# Fitting a Nanobody to a Tryptophan-Centred Site

A tryptophan on a helix is the most distinctive feature of this target's binding site. In the starting model, all three of the nanobody's binding loops (CDR1, CDR2 and CDR3) reached it. Around this broad aromatic surface lay charged side chains, a second tryptophan and loops with exposed backbone, so a binder had to satisfy greasy and polar neighbors at once.

The target was a heme-degrading domain-containing protein from Erysipelotrichales. The binder was a nanobody, numbered here sequentially along the chain shown.

Target sequence: MEELLQLEKDLSFISFDHEDAYHLGQMLVDKVNTQNLKPLRIRIVLNHDIVFQYLMNGKNGEEWLNRKQKTVEMFEHSSYYIWTCQETNHQYDKYLDDDSMAICGGGFPLIVNDEIIGCCIVSGLQHDQDHQIIVDCLKELKRKKEDL

Starting binder sequence: EVQLVESGGGLVQAGDSLRLSCTASGRTLSFFAVAWFRQAPGKEREFVSVIFPDSDTTDYADSVRGRFSISADSAKNTVYLQMNSLKPEDTAVYYCAVSSQPSYFTASEPERYRHWGQGTQVTVSS

Modelled complex:
């Protein structure tokens, strides 16, 4: 749990705009193709606007994206952290019957100067792998932005 | 509202195979965790297997791992339990159930499942 909170701090940005969102979306698609993973649903939200959404071939519908987004927006942490808290401490028992939420990995807050301005949502893999692909792509994006 | 109908139960001999089906109406199963439980006379419900159809992720109770296989057919909105090498101790009423929260640690807990089928009897004679 503490490591997941530190990860959110480590993957925060000084700036994050619509072009960054587009590049993050492309990186996620490229990761699927280069690693021969199952197809994803991808959504990136900034200031309550969907600025990137892509459903790869074989994926239909937005329900998982909506549910994961709501979880991140309501609890203000990665949905994998929320899942860990539920598994460890039963912190979210009252939401287990709430079909509008998804207590599983694949949602990650986009943080700029200690403020959550949006989220990156992925659906289509095992939920810990959904989480990890976002983390890997955010690490790469952060490194690229620091080289500019 | 989701409704579940199991089928495929019956009387078989030890060593035989049987395939159970769980067909849903009202909601698409790809948005749920879908599990099989079983209950032998005088015993509590026992977790058998779970699938998360959207990611095709599966898990099994140790007592059936390697003998049973769970799968989904999204076009038919149906989950299957293929039961091979059946033993008399597999005799039970088998129930299909769905949960809206995909949680691997709680997938074996019957209280996490909101909707249940009526069950189908599987009897394995020696």
């Amino acid at each position: 749990m503490e490591e997941l909170l530190q990860l959110e701090k480590d993957l925060s940005f000084i700036s994050f705009d619509h072009e960054d969102a587009y590049h993050l979306g492309q990186m996620l698609v490229d990761k699927v193709n280069t690693q021969n993973l199952k197809p994803l649903r991808i959504r990136i939200v900034l200031n309550h606007d969907i600025v990137f959404q892509y459903l790869m071939n074989g994926k239909n519908g937005e329900e998982w994206l909506n549910r994961k987004q709501k979880t991140v927006e309501m609890f203000e942490h990665s949905s994998y952290y929320i899942w860990t808290c539920q598994e460890t401490n039963h912190q979210y028992d009252k939401y287990l019957d709430d079909d509008s939420m998804a207590i599983c990995g694949g949602g990650f807050p986009l943080i700029v100067n200690d403020e959550i301005i949006g989220c990156c949502i992925v659906s289509g893999l095992q939920h810990d792998q959904d989480h990890q692909i976002i983390v890997d792509c955010l690490k790469e994006l952060k490194r690229k932005k620091e080289d500019l | 509202e989701v409704q579940l109908v199991e089928s495929g139960g019956g009387l078989v001999q030890a060593g035989d195979s049987l395939r159970l089906s769980c067909t849903a109406s009202g909601r698409t199963l790809s948005f749920f965790a879908v599990a099989w439980f079983r209950q032998a006379p005088g015993k509590e419900r026992e977790f058998v297997s779970v699938i998360f159809p959207d990611s095709d992720t599966t898990d099994y109770a140790d007592s059936v791992r390697g003998r049973f296989s769970i799968s989904a057919d999204s076009a038919k909105n149906t989950v299957y339990l293929q039961m091979n090498s059946l033993k008399p101790e597999d005799t039970a009423v088998y129930y299909c159930a769905v949960s809206s929260q995909p949680s691997y640690f709680t997938a074996s807990e019957p209280e996490r499942y909101r909707h249940w089928g009526q069950g189908t009897q599987v009897t394995v004679s020696s």

The central tryptophan was the target's Trp64, flanked by Glu63 and Arg67. The binder approached it with Phe31 from CDR1, Asp54 from CDR2 and Pro102 from CDR3. Elsewhere, the binder's Asp54 paired with the target's Arg41 and Lys59, and its CDR3 ran past the target's Trp83 and Glu87.

Structures and outcomes alike were computed, not measured, so whether any of these designs really binds is unknown. Each trial edited the parent sequence, meaning the best design so far.

## Trial 1: Phe31Leu

In terms of binding, Phe31Leu was predicted to be an improvement over the parent sequence, and it was carried forward. The binder's Phe31 had packed against the target's Glu63 and Trp64, while its backbone hydrogen-bonded to Arg67. Leu31 kept the backbone bond and the packing on Glu63, but its contact with Trp64 was no longer clear. The contacts therefore did not explain the gain. Leucine is smaller than phenylalanine and still nonpolar, which may have suited this spot.

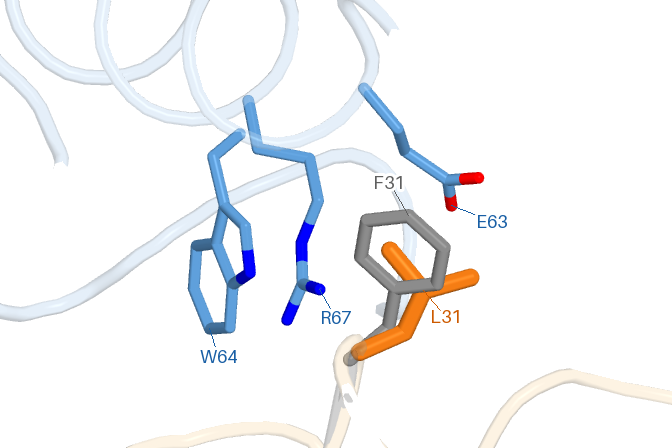
Phe31Leu, with the old side chain in gray, the new one in orange, and the target's Glu63, Trp64 and Arg67 in blue. Here and below, any dashes link polar atoms that lie close in one sampled model; a bond that most other predictions lack is treated as absent in the text.

## Trial 2: Asp54Pro

Asp54Pro was predicted to make binding weaker, so the parent sequence stayed as it was. The binder's Asp54 had formed salt bridges with the target's Arg41 and Lys59, and its backbone had hydrogen-bonded to Lys59. The model could not place Pro54 reliably. Proline carries no charge, so the likely cost was the loss of an acid facing two basic residues.

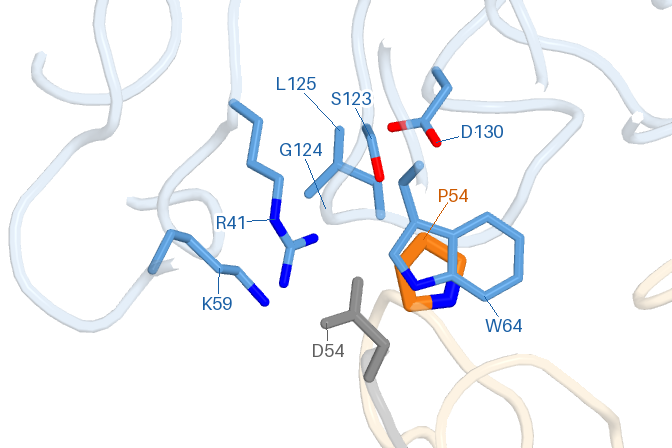
Asp54Pro beside the target's Arg41, Lys59 and Trp64.

## Trial 3: Phe105Lys

Phe105Lys was evaluated for its effect on binding to the target, and the predicted call was neutral; the edit was not carried forward. The binder's Phe105 had packed against the target's Trp83. Lys105 lost that packing and made only slight contact with Glu87, without a modelled salt bridge. Since giving up the aromatic ring changed so little, its packing probably contributed little to the prediction.

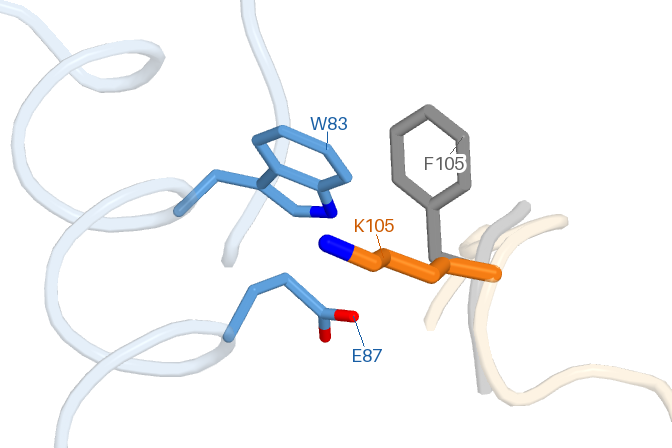
Phe105Lys beside the target's Trp83 and Glu87.

## Trial 4: Pro102Lys

In terms of binding, Pro102Lys was predicted to be a step backward from the parent sequence, which was kept. Both the binder's Pro102 and its replacement, Lys102, packed against the target's Trp64 and Cys104. The differences lay next door. The binder's Ser100 lost its backbone hydrogen bond to Arg67, and the Gln101 side chain lost its bonds to the backbone of Asp98 and Met101. Two new packing contacts, Leu31 on Arg67 and Ser103 on Trp83, did not make up for this. Proline's ring restricts its own backbone, so removing it may have loosened this stretch of CDR3.

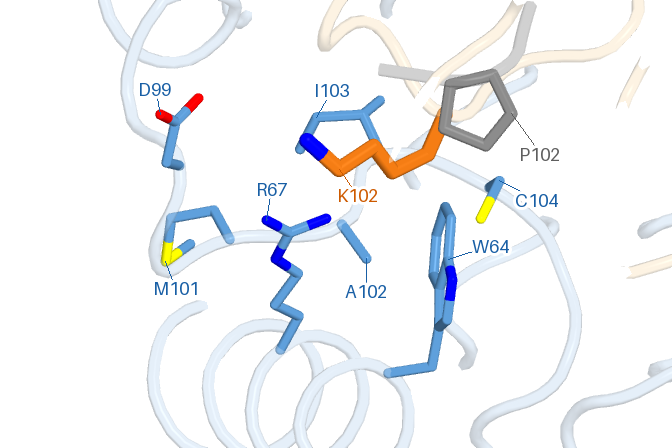
Pro102Lys near the target's Trp64, Cys104 and the loop from Met101 to Ile103.

## Trial 5: Ser100Thr

Ser100Thr was predicted to make binding no different, and the parent sequence was retained. The binder's Ser100 had hydrogen-bonded to the target's Arg67 through its backbone and also to Asp99, against which it packed. Thr100 kept the backbone bond and packed on Asp97 and Asp99, but lost the hydrogen bond to Asp99. Nearby, the binder's Gln101 side chain gained a bond to the backbone of Tyr95. Serine and threonine both carry a hydroxyl and differ by one methyl group, which fits the small effect.

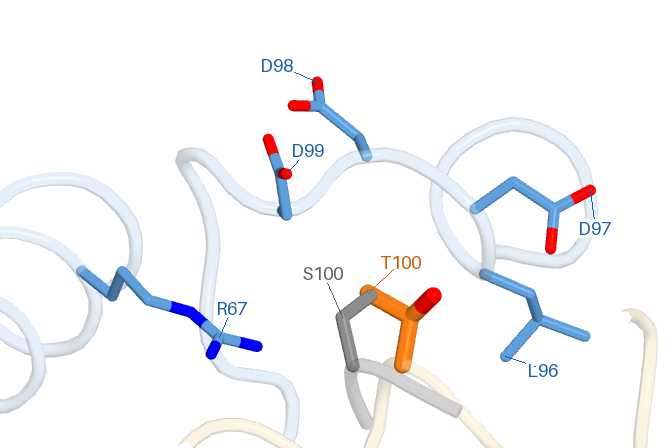
Ser100Thr beside the target's Arg67, Asp97 and Asp99.

## Trial 6: Thr57Leu

Thr57Leu was evaluated for its effect on binding to the target, and the predicted call was unfavorable; the parent sequence did not change. Both the binder's Thr57 and its replacement, Leu57, packed against the target's Gln126, so the contacts alone did not explain the loss. A plausible reason is polarity: leucine has no side-chain hydroxyl to offer the polar Gln126.

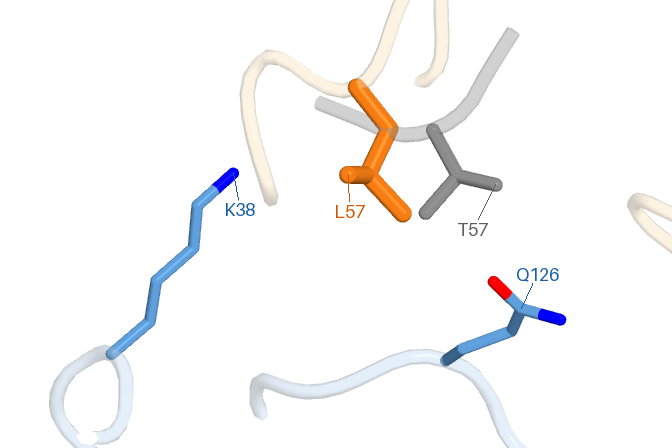
Thr57Leu beside the target's Lys38 and Gln126.

## Trial 7: Phe105Gly

In terms of binding, Phe105Gly was predicted to be neither a gain nor a loss relative to the parent sequence, and it was not adopted. The binder's Phe105 had packed on the target's Trp83, whereas Gly105 only grazed Trp83 and Glu87. The binder's Arg27 also lost a salt bridge with Glu63. Glycine has no side chain to pack, so this result, like that of Phe105Lys, suggested that the ring mattered little in this parent.

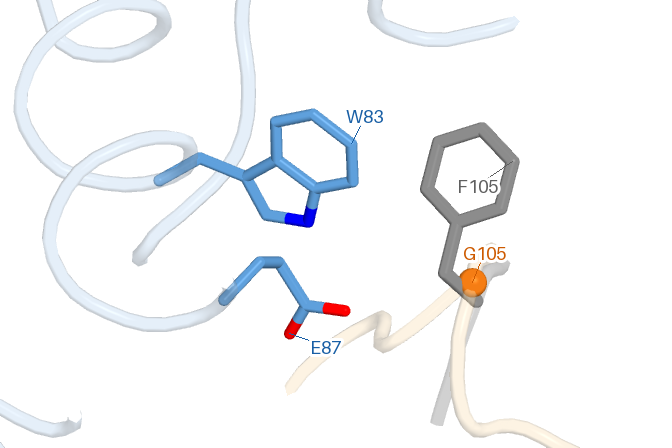
Phe105Gly beside the target's Trp83 and Glu87.

## Trial 8: Pro102Ile

Pro102Ile was predicted to make binding weaker, and the parent sequence was kept. The binder's Pro102 had packed on the target's Trp64 and Cys104, but Ile102 held no steady contact with the target. Isoleucine is nonpolar too, so greasiness alone was evidently not enough. As with Pro102Lys, losing proline's restricted backbone may have been part of the cost.

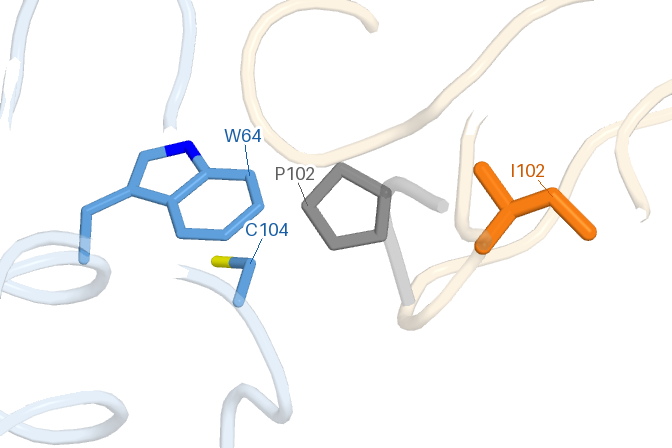
Pro102Ile beside the target's Trp64 and Cys104.

## Trial 9: Ser103Tyr

Ser103Tyr was evaluated for its effect on binding to the target, and the predicted call was favorable; it joined the parent sequence. The binder's Ser103 had hydrogen-bonded to the target's Glu87. Tyr103 gave that up, packed on Cys104 and His127, and hydrogen-bonded to Trp83 through its backbone.

Its neighbors shifted as well. The binder's Phe32 packed on Asp99, Thr57 hydrogen-bonded to Gln126, and the Gln101 side chain exchanged a bond to the backbone of Asp98 for one to that of Leu96. Arg27's salt bridge with Glu63 and Ser100's backbone bond to Arg67 were lost. The large aromatic ring, covering surface that serine could not, probably outweighed these losses.

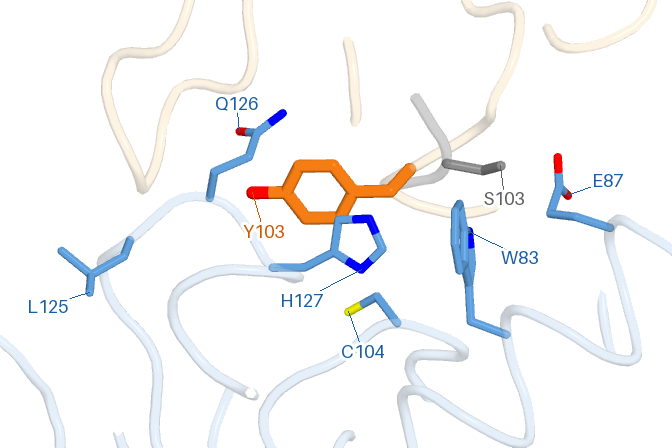
Ser103Tyr among the target's Trp83, Cys104, Gln126 and His127.

## Trial 10: Asp54Glu

In terms of binding, Asp54Glu was predicted to be an improvement over the parent sequence, and it was carried forward. The binder's Asp54 had bridged to the target's Arg41 and Lys59, hydrogen-bonded to Ser123 and, through its backbone, to Lys59, and packed on Trp64. Glu54 kept the Arg41 salt bridge and the Trp64 packing. It gave up the contacts with Lys59 and Ser123, but gained hydrogen bonds to Trp64 and the backbone of Gly124, along with packing on Gly124. Glutamate has the same charge on a longer side chain, which may have let it reach these partners.

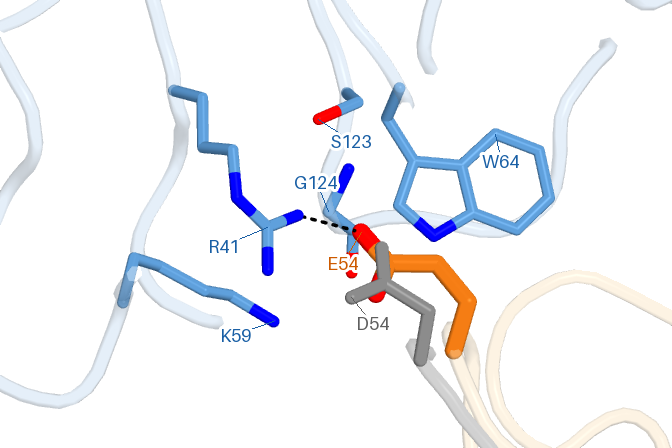
Asp54Glu among the target's Arg41, Lys59, Trp64 and Gly124.

## Trial 11: Leu31Tyr

Leu31Tyr was predicted to make binding weaker, so the parent sequence stood. The binder's Leu31 packed on the target's Glu63 and Trp64 and hydrogen-bonded to Arg67 through its backbone. Tyr31 did all of this too, so the contacts did not explain the loss. Tyrosine is bulkier than leucine and, like the original phenylalanine, aromatic; this position may simply favor a smaller side chain.

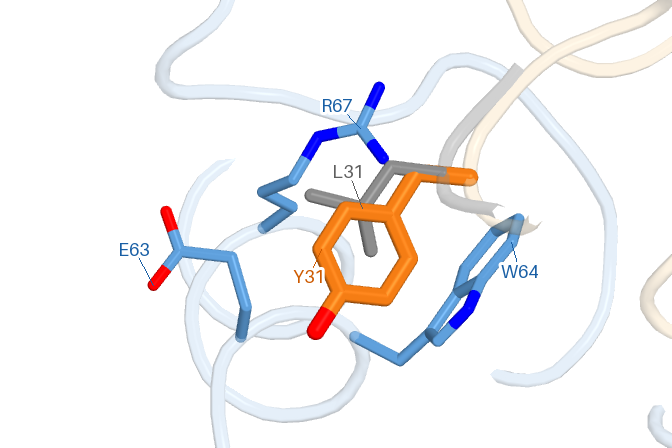
Leu31Tyr beside the target's Glu63, Trp64 and Arg67.

## Trial 12: Tyr103Asp

Tyr103Asp was evaluated for its effect on binding to the target, and the predicted call was strongly unfavorable; the edit was dropped. The binder's Tyr103 had packed on the target's Cys104, Gln126 and His127, with a backbone hydrogen bond to Trp83. Asp103 kept only a faint contact with Trp83. The binder's Glu54 also lost its hydrogen bond to Trp64, and Phe105 its backbone bond to Glu87. A small, charged side chain cannot replace the surface covered by an aromatic ring, which probably accounts for much of the drop.

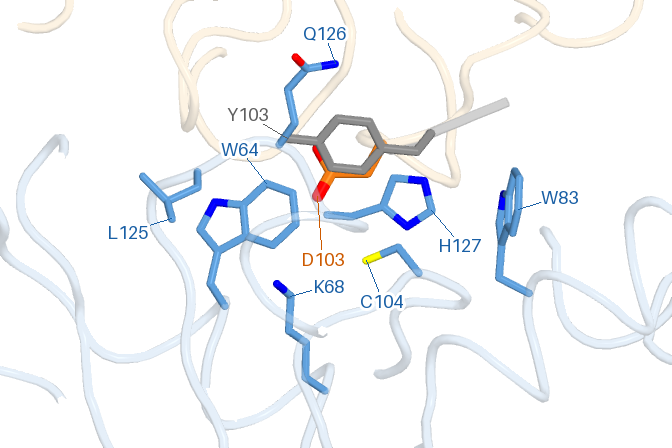
Tyr103Asp among the target's Trp83, Cys104, Gln126 and His127.

## Trial 13: Pro102Phe

In terms of binding, Pro102Phe was predicted to be a large step backward from the parent sequence, which was retained. The binder's Pro102 had packed on the target's Trp64 and Cys104; Phe102 packed instead on Gln86, Leu96 and Ile103. Other contacts were lost around it, including the binder's Glu54 hydrogen bond to Trp64 and Arg114's packing on Asp97. Phenylalanine is much bulkier than proline and lacks its backbone restriction, so it probably could not occupy the same place.

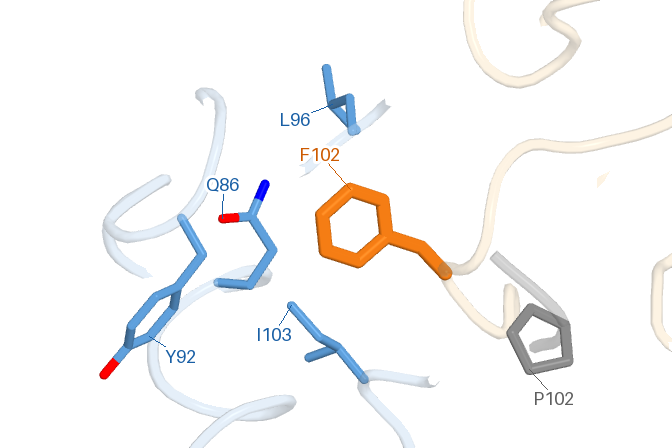
Pro102Phe near the target's Gln86, Leu96 and Ile103, with the old binder laid onto the new pose.

## Trial 14: Tyr104Arg

Tyr104Arg was predicted to make binding much weaker, and the parent sequence was kept. The binder's Tyr104 had made only light contact with the target's Trp83 and Glu87. Arg104 packed on Glu87 and Leu96 and formed a salt bridge with Glu87, an apparent gain from opposite charges. Yet the binder's Glu54 lost its bond to Trp64, Gln101 its bond to the backbone of Leu96, and Pro102 its packing on Cys104. Those losses may have outweighed the new salt bridge, though the contacts do not settle it.

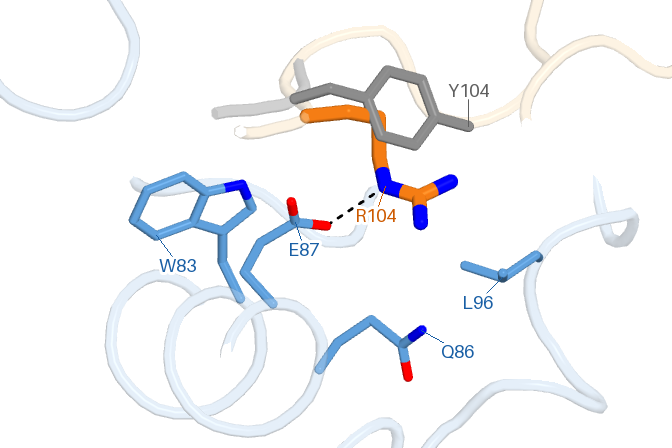
Tyr104Arg beside the target's Trp83, Glu87 and Leu96.

## Trial 15: Leu31Ile

Leu31Ile was evaluated for its effect on binding to the target, and the predicted call was strongly unfavorable; the parent sequence was unchanged. The binder's Ile31 kept the packing on the target's Glu63 and the backbone bond to Arg67, but not Leu31's packing on Trp64. The binder's Gln101 also lost its bond to the backbone of Leu96. These changes seem too modest to explain so large a drop. Isoleucine matches leucine in size and polarity but branches differently, so shape may matter here.

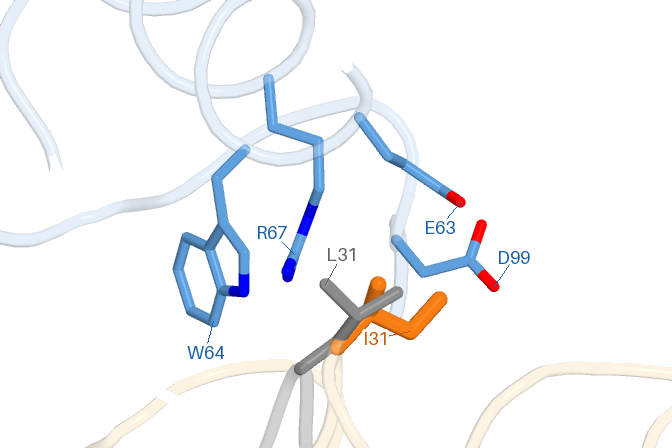
Leu31Ile beside the target's Glu63, Trp64 and Arg67.

## Trial 16: Arg27Gln

In terms of binding, Arg27Gln was predicted to be neither a gain nor a loss relative to the parent sequence, and it was not carried forward. The binder's Arg27 had formed a salt bridge with the target's Asp99, while Gln27 barely reached that residue. Glutamine is polar but uncharged, so the salt bridge apparently added little to the prediction.

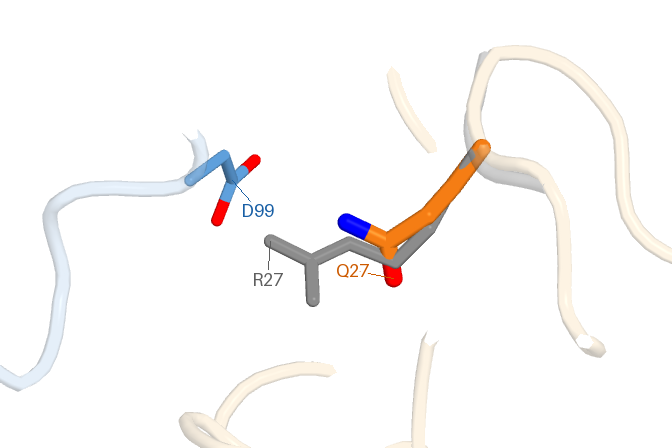
Arg27Gln beside the target's Asp99.

## The overall best design

The best design combined Phe31Leu, Ser103Tyr and Asp54Glu. Its binding was predicted to be far stronger than that of the starting sequence, with moderate confidence in the modelled interface.

Final binder sequence: EVQLVESGGGLVQAGDSLRLSCTASGRTLSLFAVAWFRQAPGKEREFVSVIFPESDTTDYADSVRGRFSISADSAKNTVYLQMNSLKPEDTAVYYCAVSSQPYYFTASEPERYRHWGQGTQVTVSS

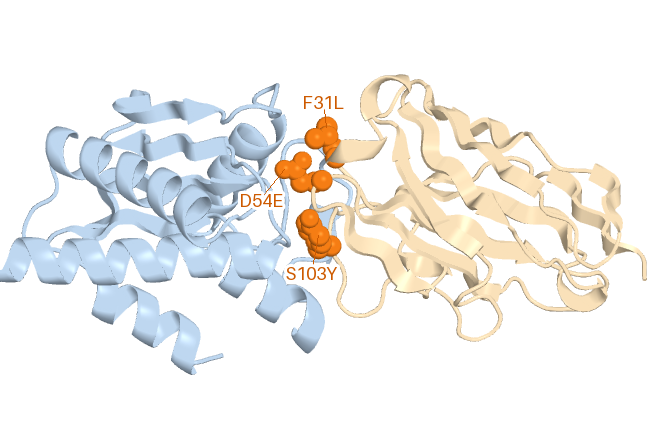
The whole final complex, with the target in pale blue, the binder in pale orange, and the side chains that differ from the start as orange spheres.

## What this target wants from a binder

The predictions favored an acid at binder position 54, facing the target's Arg41 and Trp64. Glutamate did better than aspartate, and uncharged proline did worse.

At position 31, beside Glu63 and Trp64, they favored leucine over phenylalanine, tyrosine and especially isoleucine. Being nonpolar was not sufficient, and the contacts did not fully show why.

Position 102 favored proline against Trp64 and Cys104; lysine, isoleucine and phenylalanine all did worse. Position 103 favored a large aromatic side chain near Cys104, Gln126 and His127: tyrosine improved on serine, while aspartate was a severe loss.

Threonine was preferred to leucine at position 57, near the polar Gln126. At position 104, tyrosine was preferred to arginine, despite arginine's new salt bridge with Glu87.

Positions 27, 100 and 105 looked more forgiving, at least for the few edits tried. Those at 100 and 105 were tested before Tyr103 and Glu54 were in place, so that tolerance may not carry over to the final design.

The broader advice from these predictions is to keep the acid at 54, the proline at 102 and the aromatic at 103, and to avoid trading them for a single attractive new contact.